# Designing an antibody Fv against a Lactococcus phage head-tail adapter protein

Target sequence: MSVINLLETIAPDVKVVFKDKQNKTIIKWKQGFDTKILDPTFKFKKILTLDPERADYITVIVGD

Starting VH and VL, each numbered sequentially: VH: EVQLVESGGGLVQPGGSLRLSCAASGFTFKYAFMHWVRQAPGKGLEWVASIYTYTGYTSYADSVKGRFTISADTSKNTAYLQMNSLRAEDTAVYYCARSGNDDDDFWKFFYMAYWGQGTLVTVSS VL: DIQMTQSPSSLSASVGDRVTITCRASQSVDDDYLAWYQQKPGKAPKLLIYSISTLQSGVPSRFSGSRSGTDFTLTISSLQPEDFATYYCQQLNFPPPYTFGQGTKVELK

Structure prediction before any mutation:
């Protein structure tokens, strides 16, 4: 699954924290934000893990 | 500890140019939302420009579009404001600011939680 | 673009007074994208409140934020000597601009 596939699937108000493999926060995202903030290359990055444990956002680790 | 240090302010004539620098430390600069905010003497705060350092996404206030350019060099942990075609109304203290990065509070990422000391730009004949 | 109109532009108050400062947005703002700042002369602004009502770390509980429609309110429940300053609201709705209110100067009566 890629970043763009996830964004097409999640509900309009869902919040996402995208992190790199070193667990550094890349960007915090809410559906409805201007997608021009996302680099086109970032949109095609592979999702490595998805953690929904927090009530207020989901955490997503991305790879290549 | 997050630190932001502005430099490059000074006296310049109308029509002139100046480049401001914001040296950053204490956070992951390659994924930072960086801002310039200015304050004319005795006046309020005015947002000038922002950059998201990872993607290079930039935005500008209408008052500076076409004259100012925000940029970042991640190898130097430094944001810049290139100011061209300066006018008297650009006279201000220019602050560098960074949005917060608190993994426990989603929304703090978007608010200007960290500010530098400011650098004075004076545009006069 | 969203303009933020602060009122009053200045006020005089005594230590212990309840102080209320209002920002009005020219159109709807997302509920989570409003901040309040404090600025003392010669200093950079300091974030007090983000997301309308959430206190920044280290900010005393006498500060509070609230919303009614397009009106956003900063309240200082019992003014202290260190609270004499200028206060700004800011909306941070995407896409920019990220507009500030004009400021409210709180002065000793």
């Amino acid at each position: 699954m890629s970043v763009i596939n996830l964004l097409e699937t999640i509900a309009p108000d869902v919040k996402v924290v995208f992190k790199d493999k070193q667990n550094k926060t890349i960007i915090k995202w809410k559906q409805g934000f201007d997608t021009k903030i996302l680099d086109p290359t970032f949109k095609f990055k592979k999702i490595l893990t998805l953690d929904p444990e927090r009530a207020d956002y989901i955490t997503v680790i991305v790879g290549d | 500890e997050v630190q932001l240090v502005e430099s490059g302010g000074g006296l310049v004539q109308p029509g002139g140019s100046l480049r401001l620098s914001c040296a950053a430390s204490g956070f992951t600069f390659k994924y930072a939302f960086m801002h310039w905010v200015r304050q004319a003497p005795g006046k309020g705060l005015e947002w000038v420009a922002s950059i998201y350092t990872y993607t290079g996404y930039t935005s500008y206030a209408d008052s500076v579009k076409g004259r100012f350019t925000i940029s970042a060099d991640t190898s130097k942990n430094t944001a810049y404001l290139q100011m061209n075609s300066l006018r008297a109304e650009d006279t201000a203290v220019y602050y560098c600011a960074r949005s917060g990065n608190d993994d426990d509070d989603f929304w703090k990422f978007f608010y200007m939680a960290y500010w530098g000391q400011g650098t004075l730009v004076t545009v006069s004949s | 673009d969203i303009q933020m109109t602060q009122s009053p532009s200045s006020l005089s108050a005594s230590v212990g007074d309840r102080v209320t400062i209002t920002c009005r947005a020219s159109q709807s703002v997302d509920d989570d994208y409003l901040a309040w700042y404090q600025q003392k002369p010669g200093k950079a602004p300091k974030l007090l409140i983000y997301s309308i009502s959430t206190l920044q770390s280290g900010v005393p509980s006498r500060f509070s934020g609230s919303r009614s429609g397009t009106d956003f309110t900063l309240t200082i429940s019992s003014l202290q000597p260190e609270d004499f300053a200028t206060y700004y609201c800011q909306q941070l709705n995407f896409p920019p601009p990220y507009t500030f209110g004009q400021g409210t100067k709180v002065e000793l009566k």

All structures and binding effects here are model predictions, so experiments might show something different.

## 1. VH Y57R

Is VH Y57R likely to gain or lose affinity for the target?

Result: Likely to lose affinity. This CDR-H2 mutation trades an aromatic ring for a positive charge. Neither design docks convincingly, so contacts cannot explain the loss. The starting design remains the reference, the best so far, on which each variant is built.

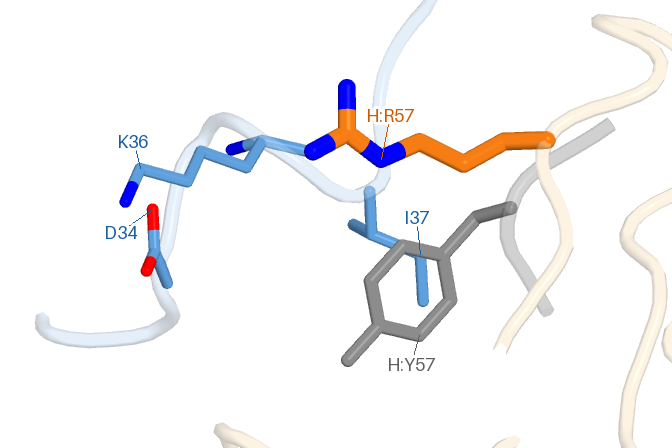
VH Y57R near target D34, K36 and I37, with the old side chain gray, the new one orange and target residues blue. These views use one predicted model apiece and draw its polar contacts as dashes; the text follows the consensus of the predictions, so the two can differ.

## 2. VH T28L/Y57L/F106R

Is VH T28L/Y57L/F106R a help, a hindrance or neither for binding?

Result: A predicted hindrance. Leucines enter CDR-H1 and CDR-H2, and arginine replaces a CDR-H3 ring. The pose stays uncertain, and no single mutation can be blamed.

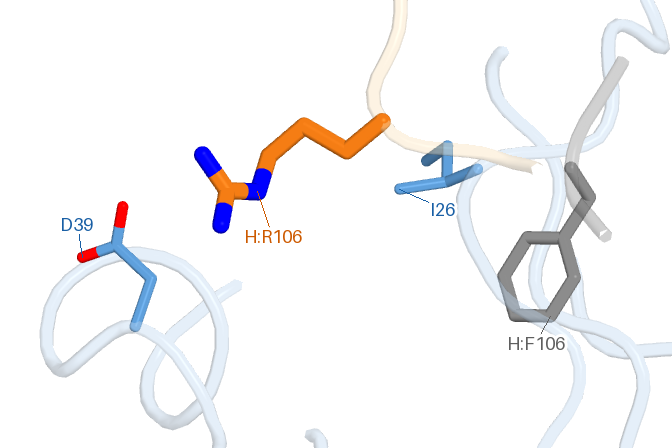
VH F106R with target I26 and D39, the old binder overlaid on the new pose.

## 3. VH Y31T/F106Y

What does VH Y31T/F106Y do to target engagement?

Result: Probably weaker engagement. CDR-H1 loses a ring and CDR-H3 gains a hydroxyl, but there are no reliable contacts to interpret.

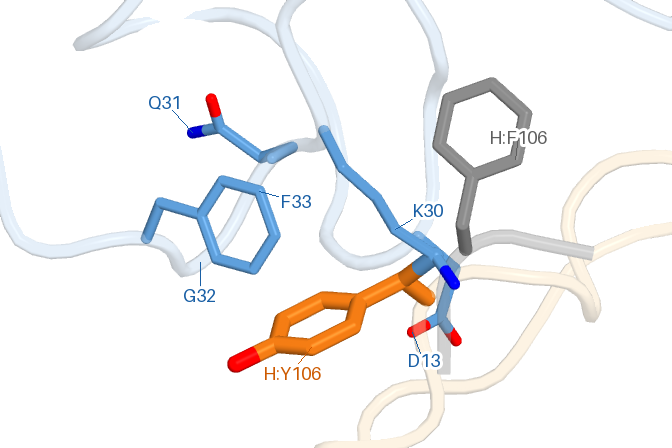
VH F106Y with target D13, K30, Q31, G32 and F33, the old binder overlaid on the new pose.

## 4. VH F110E/VL D30Y

Any binding benefit from VH F110E/VL D30Y?

Result: None; it is a predicted liability. CDR-H3 swaps a ring for an acid, and CDR-L1 does the reverse. With placement still unresolved, the cause is unclear.

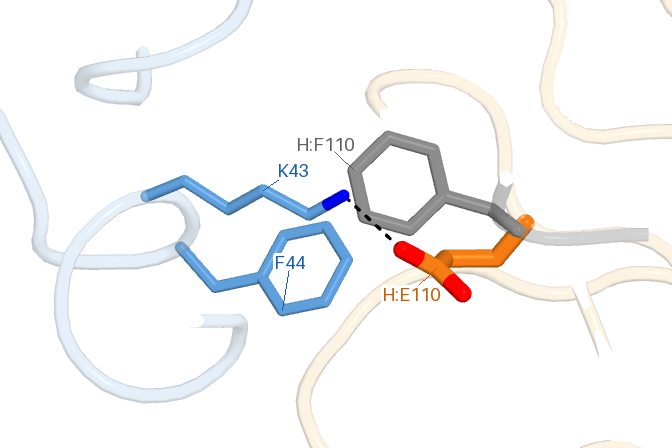
VH F110E with target K43 and F44, the old binder overlaid on the new pose.

## 5. VH Y57D

True or false: with VH Y57D, the antibody no longer binds as well as the reference?

Result: True, it is predicted to bind less well. Both charges have now fared worse than tyrosine here, suggesting that an uncharged ring suits the position, though no dependable pose confirms why.

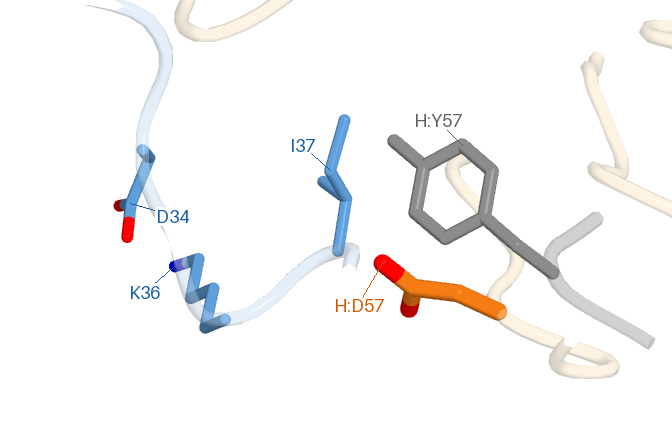
VH Y57D near target D34, K36 and I37.

## 6. VH A32S/W107F

Is VH A32S/W107F likely to gain or lose affinity?

Result: Likely to gain affinity, and a well-defined pose emerges. In CDR-H3, VH F107 rests against target K15, while VH S32 in CDR-H1 makes no lasting target contact. The smaller ring may fit better beside the lysine's hydrocarbon stem, or serine may help indirectly. Both carry forward into the new reference.

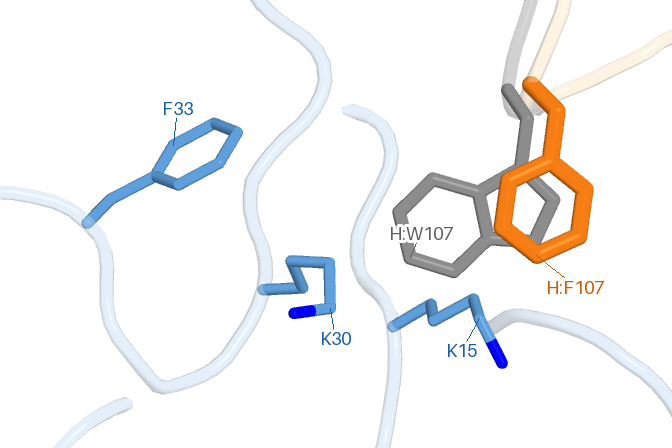
VH W107F near target K15, K30 and F33.

## 7. VH Y31F/VH Y52M/VL Y33E

What is the verdict on VH Y31F/VH Y52M/VL Y33E: help, hindrance or neither?

Result: A large predicted hindrance, with no trustworthy pose. In the reference, VH Y31 hydrogen-bonds to target D20 and lies along K24, T25 and I26. VH Y52 bonds to the target's I26 backbone and touches I27 and I37, while VL Y33 leans on target K30. The variant removes every one of these hydroxyls and two of the rings, and any of those losses could matter.

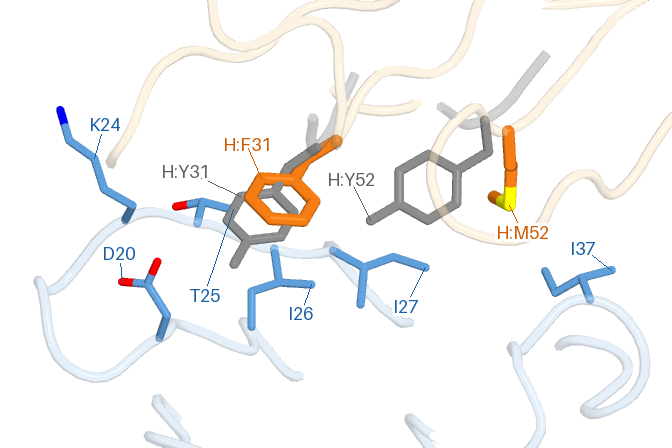
VH Y31F/Y52M near target D20, K24, T25, I26, I27 and I37.

## 8. VL Y33F

What is the consequence of VL Y33F for target engagement?

Result: Probably stronger engagement. This CDR-L1 ring shifts its contact from target K30 to target F33. VH F33 also gains contact with target I37, as VH T55 stops nestling against that residue. Dropping the hydroxyl plausibly suits a nonpolar, aromatic neighbor. This becomes the reference.

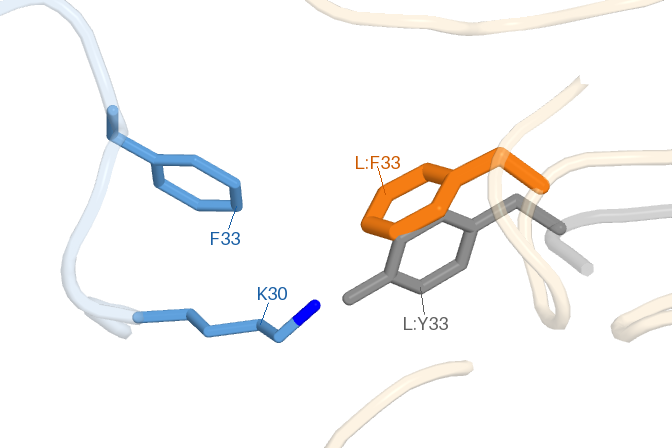
VL Y33F near target K30 and F33.

## 9. VH Y52P/F106Y

Does VH Y52P/F106Y bring any binding benefit?

Result: No, it is a major predicted liability, and the pose becomes unreliable. Proline removes the ring that met target I27 and I37 and may distort CDR-H2. Tyrosine adds a hydroxyl where VH F106 sat against target K15, V17, K28 and Y57. Either could be responsible.

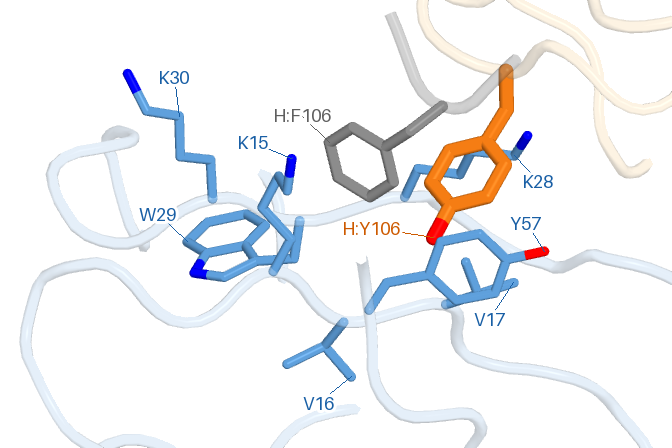
VH F106Y with target K15, V16, V17, K28, W29, K30 and Y57, the variant overlaid on the earlier pose.

## 10. VH T28N/F106Y

True or false: VH T28N/F106Y binds less well than the reference?

Result: True; predicted binding is far weaker and the docking uncertain. VH T28 only grazed target K24, so suspicion falls on the more engaged VH 106, where a hydroxyl may fit poorly. However, F106Y has never been tried alone.

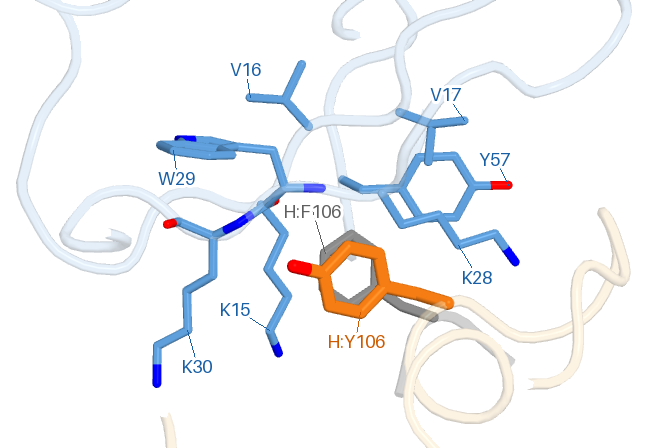
VH F106Y near target K15, V16, V17, K28, W29, K30 and Y57.

## 11. VH T55K/F107Q

Should VH T55K/F107Q gain or lose affinity?

Result: It is likely to lose a great deal, along with its defined pose. VH T55 in CDR-H2 hydrogen-bonded to the target's I37 backbone and touched D39. A long lysine probably cannot reproduce that close fit, even with an acid nearby. Glutamine also removes the ring that lay against target K15.

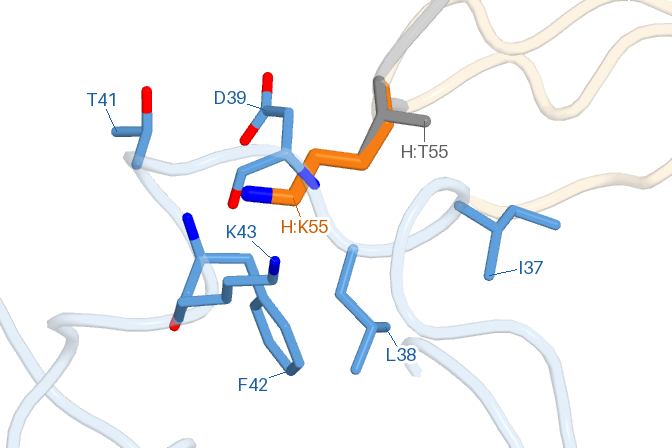
VH T55K with target I37, L38, D39, T41, F42 and K43, the variant overlaid on the earlier pose.

## 12. VH Y31S/D104S

Would VH Y31S/D104S help binding, hinder it or do neither?

Result: It is predicted to hinder it severely, leaving no clear pose. Serine keeps a hydroxyl but is probably too short to replace VH Y31 against target D20 and K24 through I26. VH D104 only brushed target R54 and Y57, though losing its charge may also count.

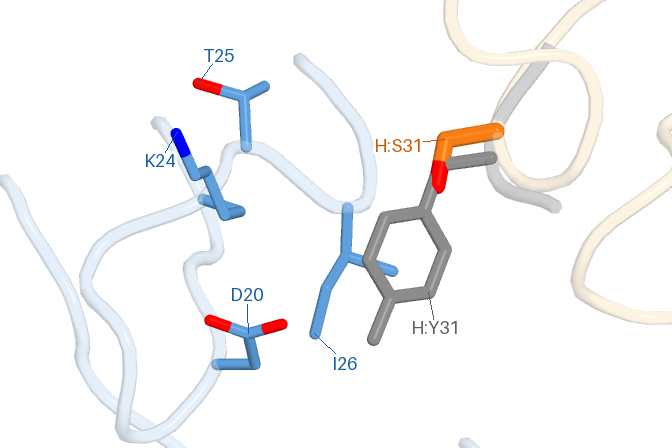
VH Y31S near target D20, K24, T25 and I26.

## 13. VH F106Q

How does VH F106Q affect target engagement?

Result: Probably far weaker engagement, with no settled pose. This lone mutation replaces the ring touching target K15, V17, K28 and Y57 with a flexible polar amide. In this reference, nonpolar cover of that patch appears important.

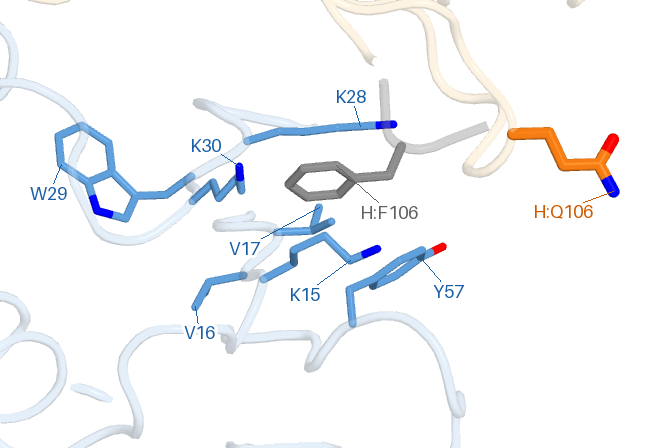
VH F106Q with target K15, V16, V17, K28, W29, K30 and Y57, the variant overlaid on the earlier pose.

## 14. VH Y52F/Y111F

Any binding benefit from VH Y52F/Y111F?

Result: Yes, a predicted benefit. VH F52 gives up the hydrogen bond to the target's I26 backbone but lies against I26, I27 and I37, suggesting that the ring matters more than the hydroxyl among these isoleucines. VH 111 in CDR-H3 has no persistent target contact before or after, but may contribute indirectly. Both mutations join the reference.

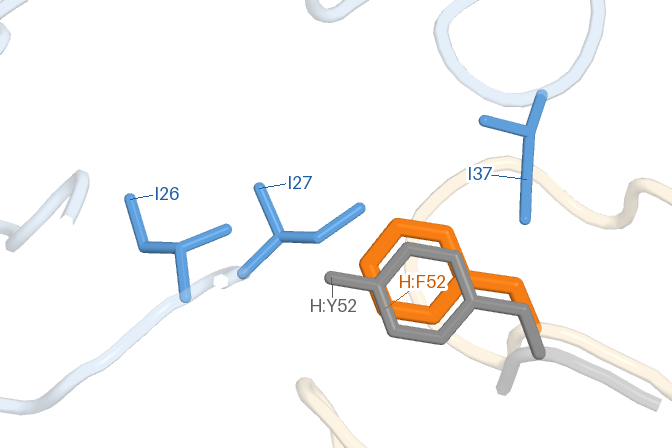
VH Y52F near target I26, I27 and I37.

## 15. VH D102R

True or false: VH D102R no longer binds as well as the reference?

Result: True, it is expected to bind much less well. The CDR-H3 aspartate touched and hydrogen-bonded to target T25, whereas arginine merely skims target K28. Beyond that lost contact, a positive charge is probably unwelcome near target K24 and K28.

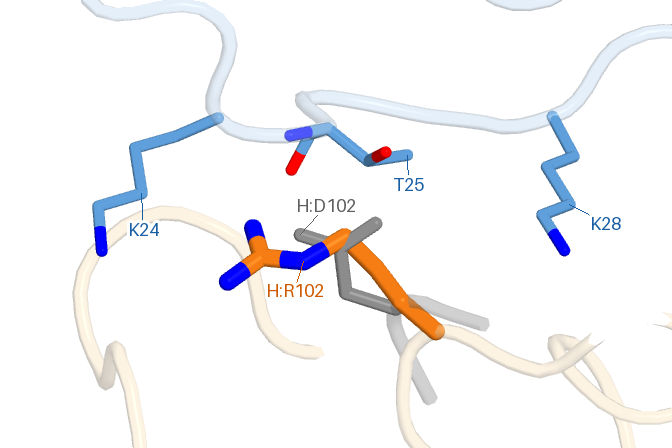
VH D102R near target K24, T25 and K28.

## 16. VH G56S/VH F106Q/VL L92A

Is VH G56S/VH F106Q/VL L92A likely to gain or lose affinity?

Result: Likely to gain affinity. VH Q106 gives up the old ring's packing and hydrogen-bonds through its backbone to target K28. VH F107 now reaches target V17 and K28, and VH D105 forms a salt bridge with target R54. Meanwhile, VH D102 lets go of target T25, and VH F109 leaves target I27. Neither VH 56 in CDR-H2 nor VL 92 in CDR-L3 holds a target contact, before or after.

F106Q alone fared badly in variant 13. Here CDR-H3 seems to rearrange, with VH F107 covering the vacated patch. That may depend on the accompanying mutations or on Y52F/Y111F, so none earns sole credit. All three enter the reference.

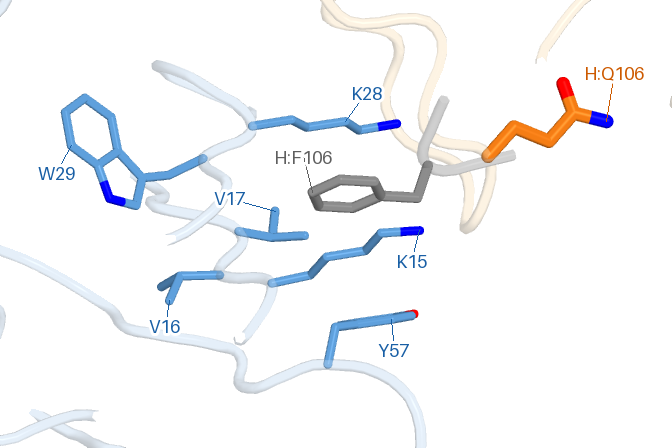
VH F106Q near target K15, V16, V17, K28, W29 and Y57.

## 17. VH F52I/VL D30G

Is VH F52I/VL D30G a help, a hindrance or neither?

Result: A large predicted hindrance, and the pose is no longer reliable. Isoleucine is nonpolar but may not span target I26, I27 and I37 as the ring did. Glycine in CDR-L1 removes an unfavorable approach to target D13, but also a salt bridge with target K30. The two effects cannot be separated.

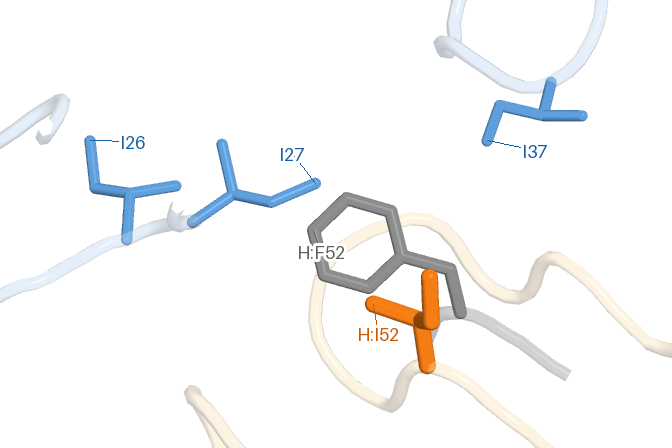
VH F52I near target I26, I27 and I37.

## What does this target want from a binder?

The best design is variant 16, carrying VH A32S/Y52F/G56S/F106Q/W107F/Y111F and VL Y33F/L92A. It has a confidently modelled interface and is predicted to bind far better than the start.

Final sequences: VH: EVQLVESGGGLVQPGGSLRLSCAASGFTFKYSFMHWVRQAPGKGLEWVASIFTYTSYTSYADSVKGRFTISADTSKNTAYLQMNSLRAEDTAVYYCARSGNDDDDQFKFFFMAYWGQGTLVTVSS VL: DIQMTQSPSSLSASVGDRVTITCRASQSVDDDFLAWYQQKPGKAPKLLIYSISTLQSGVPSRFSGSRSGTDFTLTISSLQPEDFATYYCQQANFPPPYTFGQGTKVELK

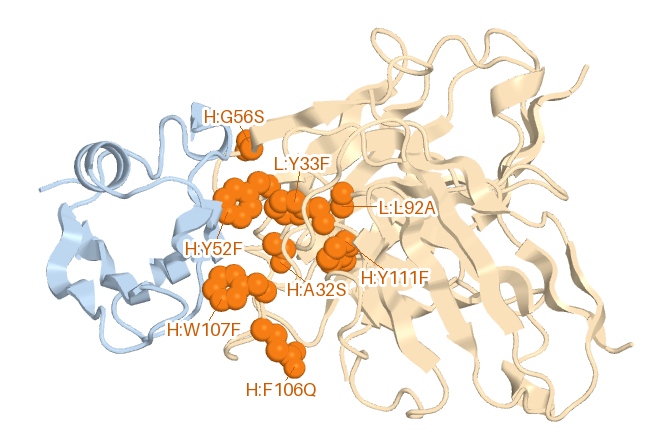
The final complex, with the target pale blue, the binder pale orange and side chains that differ from the start as orange spheres.

The predictions favor aromatic rings over the target's nonpolar surfaces. VH F33, F52, Y54 and Y57 gather around target I26, I27 and I37. VH F109 and F110, with VL F33 and F94, meet target F33, and VH F107 covers target K15, V17, K28 and Y57. Phenylalanine suits VL 33 and apparently VH 52, whereas VH Y31 keeps its hydroxyl and hydrogen-bonds to target D20.

They also favor acids facing the target's basic residues. VH D103, D104 and D105 pair with target K24, K28 and R54, respectively. VL D30 and D32 both pair with target K30, and VL D32 with target K15 as well. Small polar VH T55 and N101 bond to the target backbone at I37 and I26.

The predictions argue against a positive charge at VH 102, either charge at VH 57, and removing the VH 106 ring unless a neighbor takes over its patch. Tyrosine at VH 106, lysine at VH 55 and non-aromatic residues at VH 31, 52 or 107 also look unfavorable, though these were only tried alongside other mutations.